# Mutational analysis of a nanobody against a DUF4280 domain-containing protein

The target was a DUF4280 domain-containing protein from Eubacteriales.

Target sequence: MANPMVQTAQCTCSFGMTPAMMMVTSQMTVTMGGMPAATIMDGAPMSNIPTFGMCTNPANPAVAAATAAALGTPTPAPCLPATVSWVPGCPTIMVCGKPLLNNNSRLICSYGGVIQPLMTPAITVTTP

Starting nanobody (numbered sequentially, not by an antibody scheme): QVQLQESGGGLVQPGGSLRLSCAASGFTLSDYDNYWVRQAPEKGLEWVSTIKAIYGGKYYKESVKGRFTVSRDNAKNTLYLQMNSLKPEDAAQYYCATIEPLSLYEPGYYRGQGTQVTVSS

Predicted complex (target, then binder):
Amino acid sequence: MANPMVQTAQCTCSFGMTPAMMMVTSQMTVTMGGMPAATIMDGAPMSNIPTFGMCTNPANPAVAAATAAALGTPTPAPCLPATVSWVPGCPTIMVCGKPLLNNNSRLICSYGGVIQPLMTPAITVTTP
Amino acid sequence: QVQLQESGGGLVQPGGSLRLSCAASGFTLSDYDNYWVRQAPEKGLEWVSTIKAIYGGKYYKESVKGRFTVSRDNAKNTLYLQMNSLKPEDAAQYYCATIEPLSLYEPGYYRGQGTQVTVSS
């Protein structure tokens, strides 16, 4: 059992230092727990998915550059998420014709991070 | 059966201390990134603290840095949040949550039911 992602749900990135609050833009009609429900269309960087603070993945060119400038000392760089697309955790549940996101959903960052929901305010609503 | 159970909440005066616990069963807590998150009506959902699975890196929301300490006892499979110098704005329902890092295809998210922290003033 999982909970639906809605506006203001907290997300993490595996290489991010701090969680980020997602914003829903794909639709505003269907609410769960009083907030608009998120769909797979809510994965745009710096619109739906803001920065995770700093990124620690050396596969990120900014991290590689910061590390090189520090003479090989592992050095994080600011996170600018390079999100690709959501993989929905409950692909059979649709909101306005798009799959709903729940807290088992995944969003891939091109710099190698896996973005996952941490906590949603819709804790009284459940999904498969 | 996978479970997270929070405990240790209660009523405290401003400036007081509480230690929250989150006992995990059915999985190994140290294989996961571990989080403390809180929810209060006036502030909504807030991240509080993180301990990362690899190397145990610890991170804090700026407003609690220096007052709260996250830790994990791997032998007891239990996550802790030591909360000192509590303020009225810290009052909330506190949840622990775990996320399997880098999992693409399997569910790896677990969350407890929460424990209430009330700060009187």

All structures and binding effects described here, however plausible, were computed rather than measured.

## 1. Y59L and L102H

The Y59L/L102H variant's predicted grip on the target was about as tight as the starting design's. In CDR2, Leu59 rested against target Met17 as tyrosine had. In CDR3, His102 kept leucine's contact with target Phe15 and added Ser14. Elsewhere, binder Lys52 lost hydrogen bonds to the backbone of target Cys13 and Ser14. The starting sequence remained the working design.

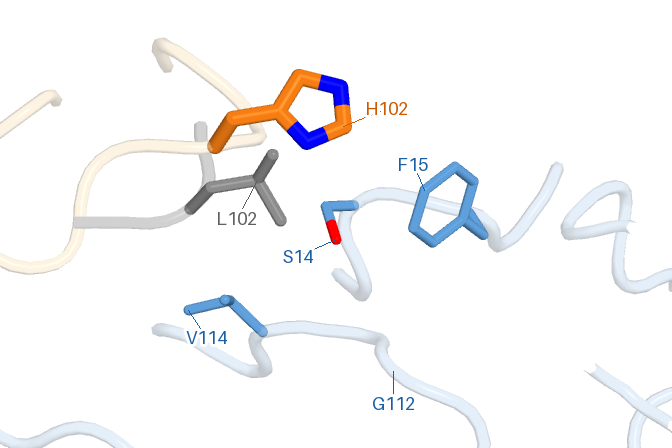
L102H near target Ser14 and Phe15, with the old side chain gray, the new one orange and target residues blue. Here and below, any dashes link polar atoms that lie close in one sampled model; the description keeps to bonds found in a majority of the models.

## 2. G108H

With G108H in place, predicted binding fell. Gly108 in CDR3 had only grazed target Arg106, and the variant could not be placed reliably. The loop, as it stood, may have accommodated an imidazole ring poorly, and the mutation was dropped.

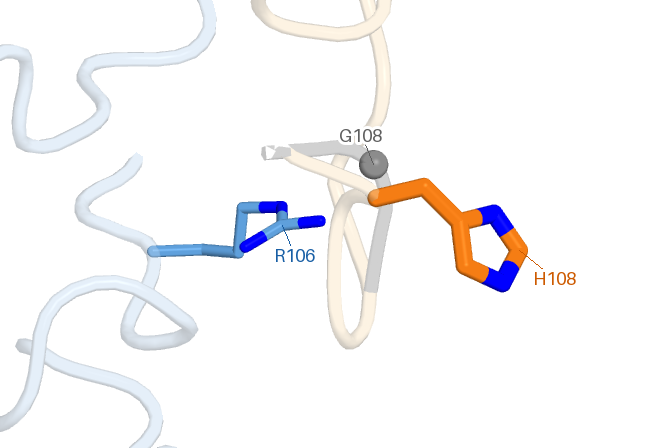
G108H overlaid on the earlier design's pose, beside target Arg106.

## 3. Y59G and L104V

With Y59G and L104V, the modelled complex was about as stable as before. Gly59 gave up most of tyrosine's contact with target Met17, while the shorter Val104 in CDR3 left target Val114 and only brushed Arg106. Neither original side chain therefore seemed essential, although the working design kept both.

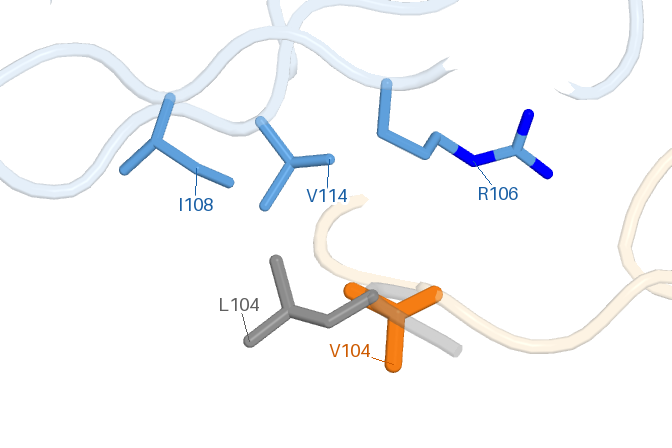
L104V with target Arg106, Ile108 and Val114.

## 4. I99L

I99L in the binder's CDR3 weakened predicted binding. Ile99 had nestled against target Thr12, Gln116 and Leu118, whereas the leucine variant had no dependable pose. Because the side chains are isomers, the site probably depended on shape as well as hydrophobicity. Isoleucine was retained.

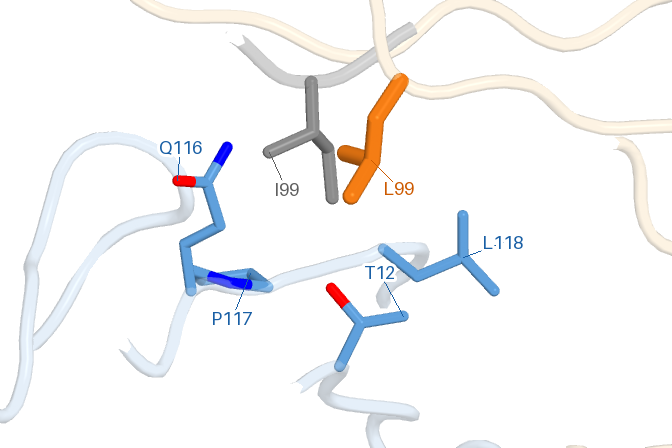
I99L among target Thr12, Gln116 and Leu118.

## 5. A97W and Y109L

The CDR3 pair A97W/Y109L was predicted to bind far more loosely than the working design and was discarded. Ala97 had lightly touched target Leu118. Tyr109 had lain against target Asn103 and Leu118, hydrogen-bonding to the latter's backbone. No reliable pose emerged, so crowding by tryptophan and loss of the tyrosine's interactions both remained possible causes.

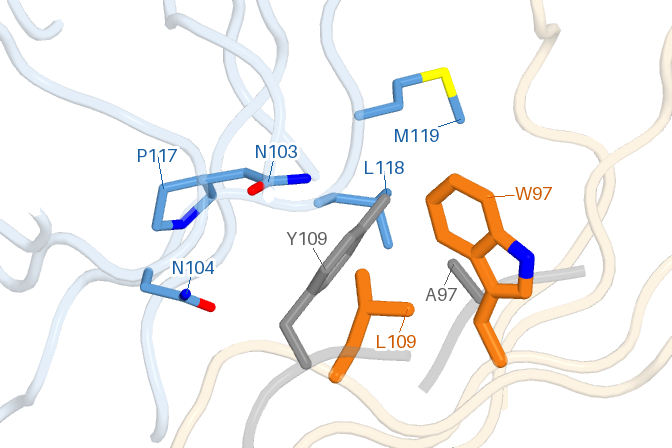
A97W and Y109L with target Asn103, Leu118 and Met119.

## 6. E100S and L104Y

For the E100S/L104Y variant, computed binding strength shrank, and neither CDR3 mutation was kept. The backbone of Glu100 had hydrogen-bonded to target Gln116, and Leu104 had contacted target Val114. The variant's position was uncertain, and the effects of lost charge and added aromatic bulk could not be separated.

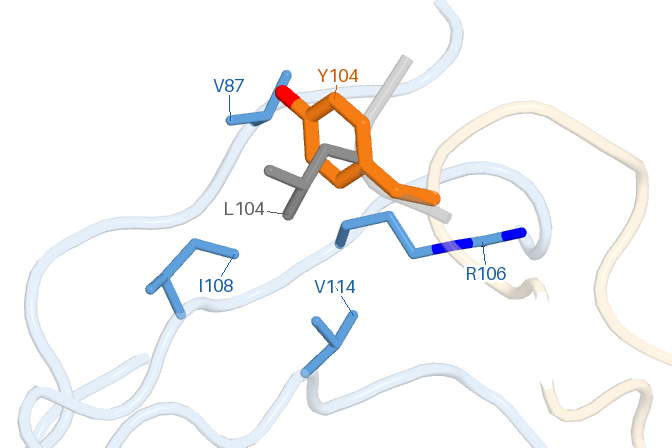
L104Y near target Val87, Arg106 and Val114.

## 7. L102N

The L102N variant held the target about as firmly as before in the prediction, and was not adopted. Polar Asn102 gave up leucine's packing against target Phe15 and merely skimmed Ser14, suggesting that this hydrophobic contact was dispensable. Binder Lys52 again lost its bonds to target Cys13 and Ser14, while the backbone of binder Leu45 bonded to target Thr8.

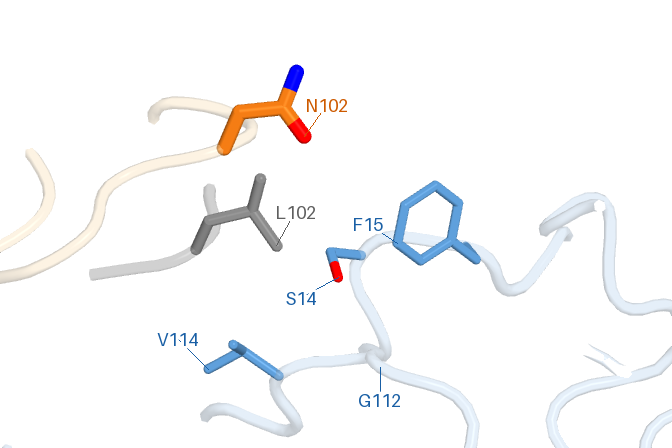
L102N beside target Ser14 and Phe15.

## 8. Y35F and S103T

With Y35F and S103T in place, predicted binding stayed level, leaving the working design unchanged. Phe35 in CDR1 met target Thr12 and Leu118 as tyrosine had, so the ring appeared sufficient without its hydroxyl. Thr103 in CDR3 preserved serine's backbone hydrogen bond to target Arg106 but not its side-chain bond.

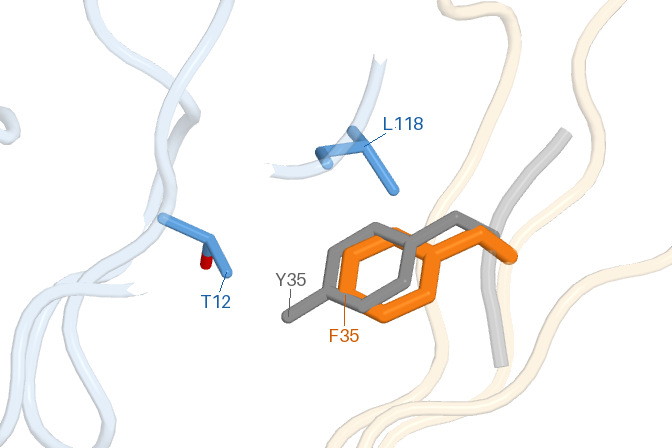
Y35F with target Thr12 and Leu118.

## 9. P107Y

Once the binder acquired P107Y, the modelled complex became far less stable. Pro107 in CDR3 had sat against target Asn104, and the tyrosine variant could not be positioned with confidence. Proline's compact ring or its restraint on the backbone may have mattered, and it was retained.

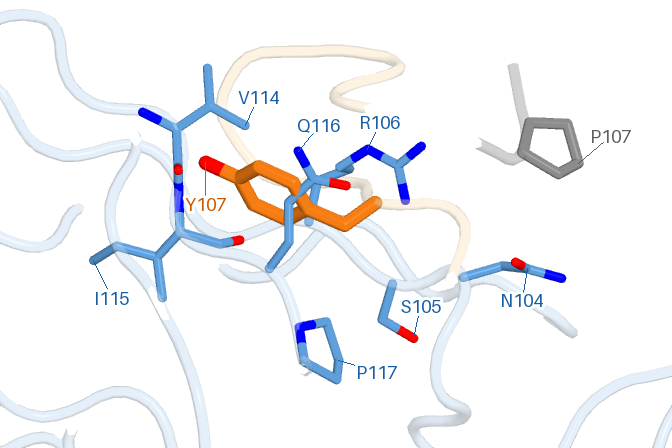
P107Y overlaid on the earlier design's pose, near target Asn104, Arg106 and Gln116.

## 10. L102V

L102V weakened predicted binding and was set aside. Leu102 had contacted target Phe15, but no trustworthy pose showed what valine did. Since histidine and asparagine had been tolerated, the latter without that contact, valine's branching next to the CDR3 backbone was a likelier cause than lost packing.

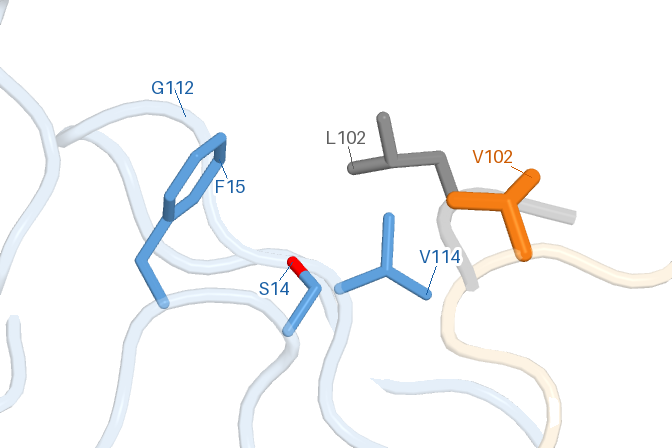
L102V near target Ser14, Phe15 and Val114.

## 11. T50H

T50H was predicted to bind more tightly than the working design. Thr50 in CDR2 had made no consistent contact, whereas His50 hydrogen-bonded to the backbone of target Met17. The longer polar side chain apparently bridged a gap that threonine could not. Although binder Leu45 lost its backbone bond to target Gln10, T50H was carried forward.

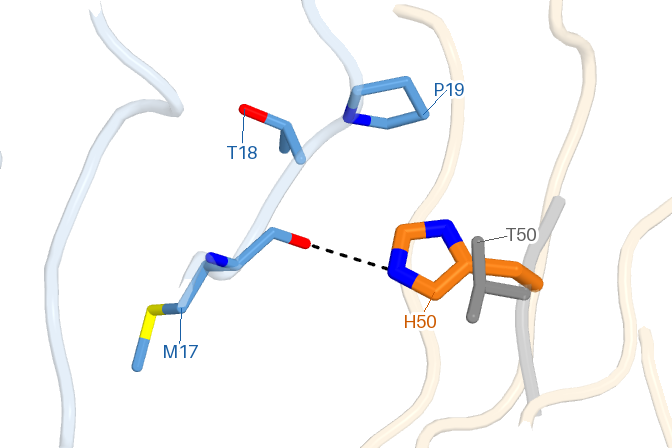
T50H beside target Met17, Thr18 and Pro19.

## 12. E100A and P101A

For the E100A/P101A variant, expected binding strength declined, and the pair was dropped. Glu100 had bonded through its backbone to target Gln116, and Pro101 had leaned on target Ser14. The alanines might have changed the shape or flexibility of CDR3, but no reliable pose was available to confirm this.

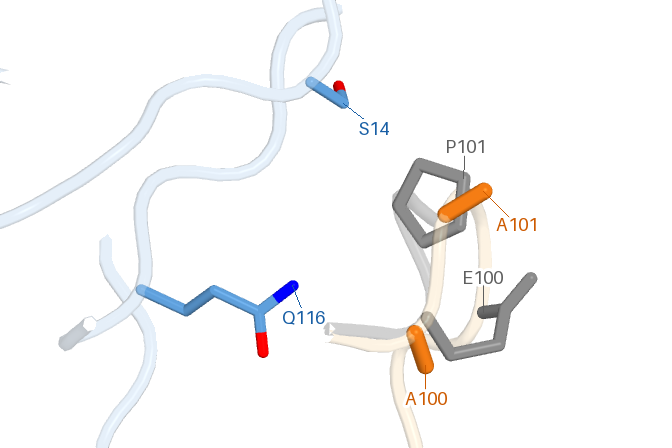
E100A and P101A with target Ser14 and Gln116.

## 13. S103G and G108H

The S103G/G108H variant's predicted grip was tighter, and it became the working design. In CDR3, Gly103 surrendered serine's backbone bond to target Arg106. Where Gly108 had made only glancing contact, His108 hydrogen-bonded to target Asn104 and the backbone of target Asn103, and packed against target Asn104 and Arg106. Binder Glu106 also gained a salt bridge with target Arg106, although binder Lys52 lost its bonds to target Cys13 and Ser14.

G108H alone had been unfavorable in trial 2. The flexibility of Gly103 may have let the loop seat the histidine, though His50 was now present too.

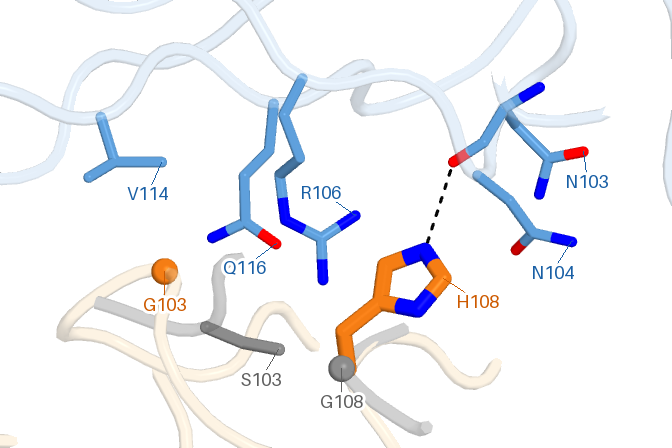
S103G and G108H among target Asn103, Asn104 and Arg106.

## 14. H50Y and Y59K

With H50Y and Y59K in CDR2, computed binding fell, and neither was kept. Tyr50 maintained the bond to the backbone of target Met17 and added packing against Met17 and Pro19. Charged Lys59 largely lost tyrosine's contact with that methionine, and binder His108 lost its bond to target Asn104. Because glycine had been tolerated at position 59, reduced packing there did not readily explain the result.

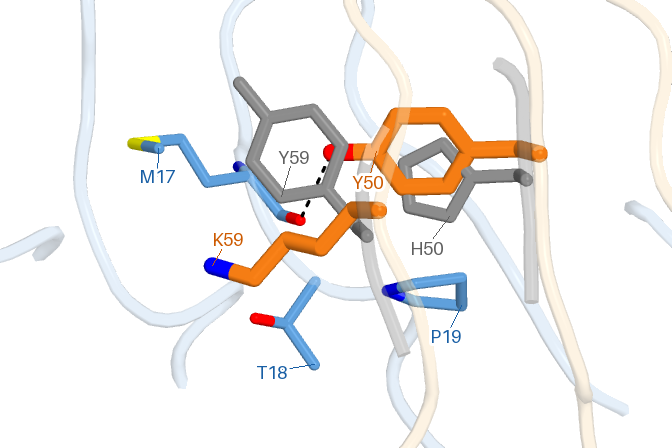
H50Y and Y59K with target Met17, Thr18 and Pro19.

## 15. E100R and P101T

Introducing E100R and P101T left the modelled complex far less stable, and both were rejected. Local contacts hardly changed: Arg100 kept the backbone bond to target Gln116, and Thr101, like proline, grazed target Ser14. However, binder Glu106 lost its salt bridge, and binder His108 its bond to target Asn104. Charge reversal or removal of the proline may have disturbed the rest of CDR3.

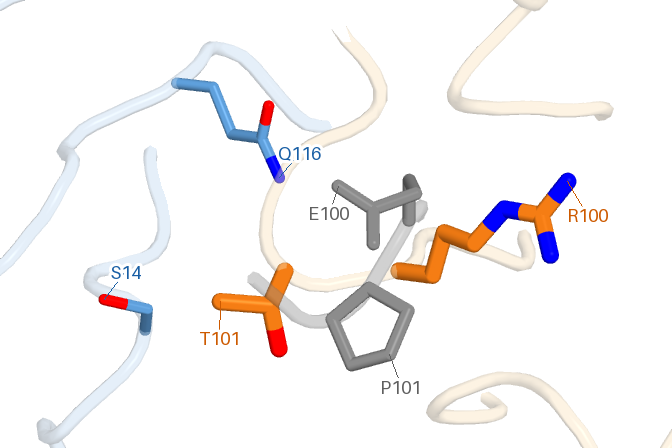
E100R and P101T near target Ser14 and Gln116.

## 16. K52F

K52F in CDR2 greatly weakened predicted binding, so lysine stayed. Lys52 had donated a hydrogen bond to the backbone of target Gly16. The variant had no dependable pose, plausibly because a phenyl ring cannot replace an amino group facing backbone carbonyls.

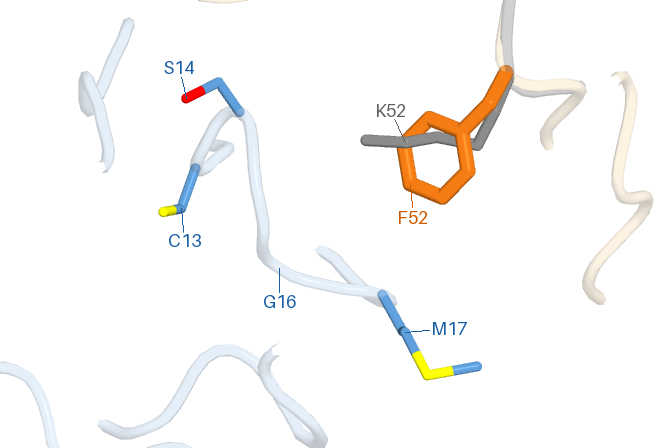
K52F overlaid on the earlier design's pose, with target Cys13, Ser14 and Gly16.

## 17. G103R and H108Q

G103R/H108Q was predicted to be far looser than the working design and was discarded. Neither new CDR3 residue made steady contact, so the light touches of Gly103 and the network around His108 disappeared. Binder Ile99 also lost target Leu118, and binder Glu100 its bond to target Gln116. This suggested a broader loop displacement, attributable to either mutation or both.

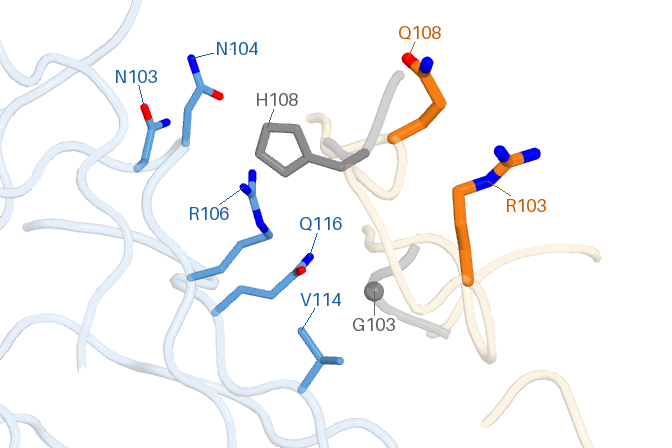
G103R and H108Q with target Asn103, Asn104 and Arg106.

## 18. A53V and H108G

For the A53V/H108G variant, predicted binding strength grew, and both mutations were kept. Val53 in CDR2, like alanine, made no steady target contact. Restoring Gly108 removed the histidine's hydrogen bonds, and the salt bridge of binder Glu106 was lost. Meanwhile, binder Lys52 regained its bonds to the backbone of target Cys13 and Ser14, and binder Tyr55 met target Met17. Better seating of CDR2 may have outweighed the CDR3 losses, but neither mutation was tested alone.

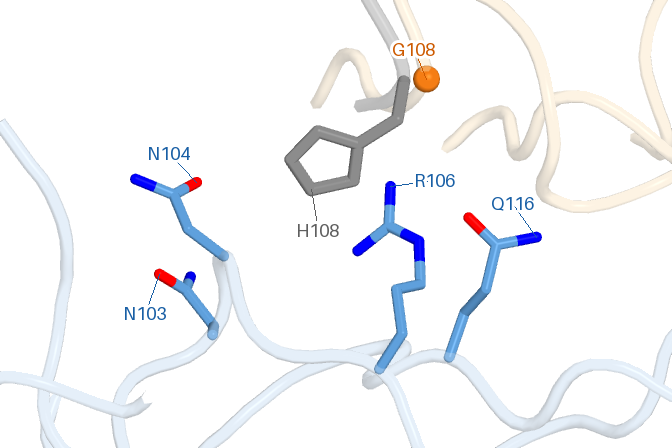
H108G near target Asn103, Asn104, Arg106 and Gln116.

## Final design and interface preferences

The best design came from trial 18 and differed from the start by T50H, A53V and S103G. It was predicted to bind far better than the starting nanobody, with a confidently modelled interface.

Final sequence: QVQLQESGGGLVQPGGSLRLSCAASGFTLSDYDNYWVRQAPEKGLEWVSHIKVIYGGKYYKESVKGRFTVSRDNAKNTLYLQMNSLKPEDAAQYYCATIEPLGLYEPGYYRGQGTQVTVSS

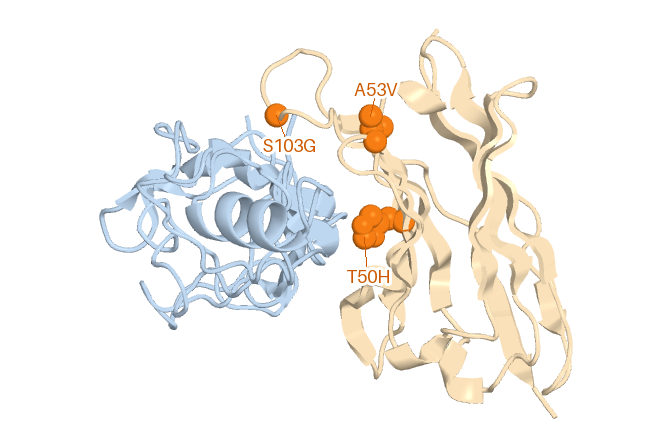
The final complex, with the target pale blue, the binder pale orange and side chains that differ from the start as orange spheres.

The predictions favored hydrophobic and aromatic cover over target Leu118 and Met119, supplied by binder Tyr35, Ile99 and Tyr109 and framework Val37, Leu45 and Tyr95. Along the target backbone from Cys13 to Met17, they favored hydrogen-bonding side chains with enough reach, namely binder His50 and Lys52. Around these, binder Trp47, Ile54, Tyr55 and Tyr59 provided nonpolar packing.

In the binder's CDR3, the favored combination kept Ile99, Glu100, Pro101, Pro107 and Tyr109, with glycines at 103 and 108, although much of that evidence came from paired mutations. Positions 59, 102 and 104 tolerated some change. The predictions argued against leucine at 99, valine at 102, phenylalanine at 52 and tyrosine at 107, and against every tested pair that replaced Glu100 or Tyr109.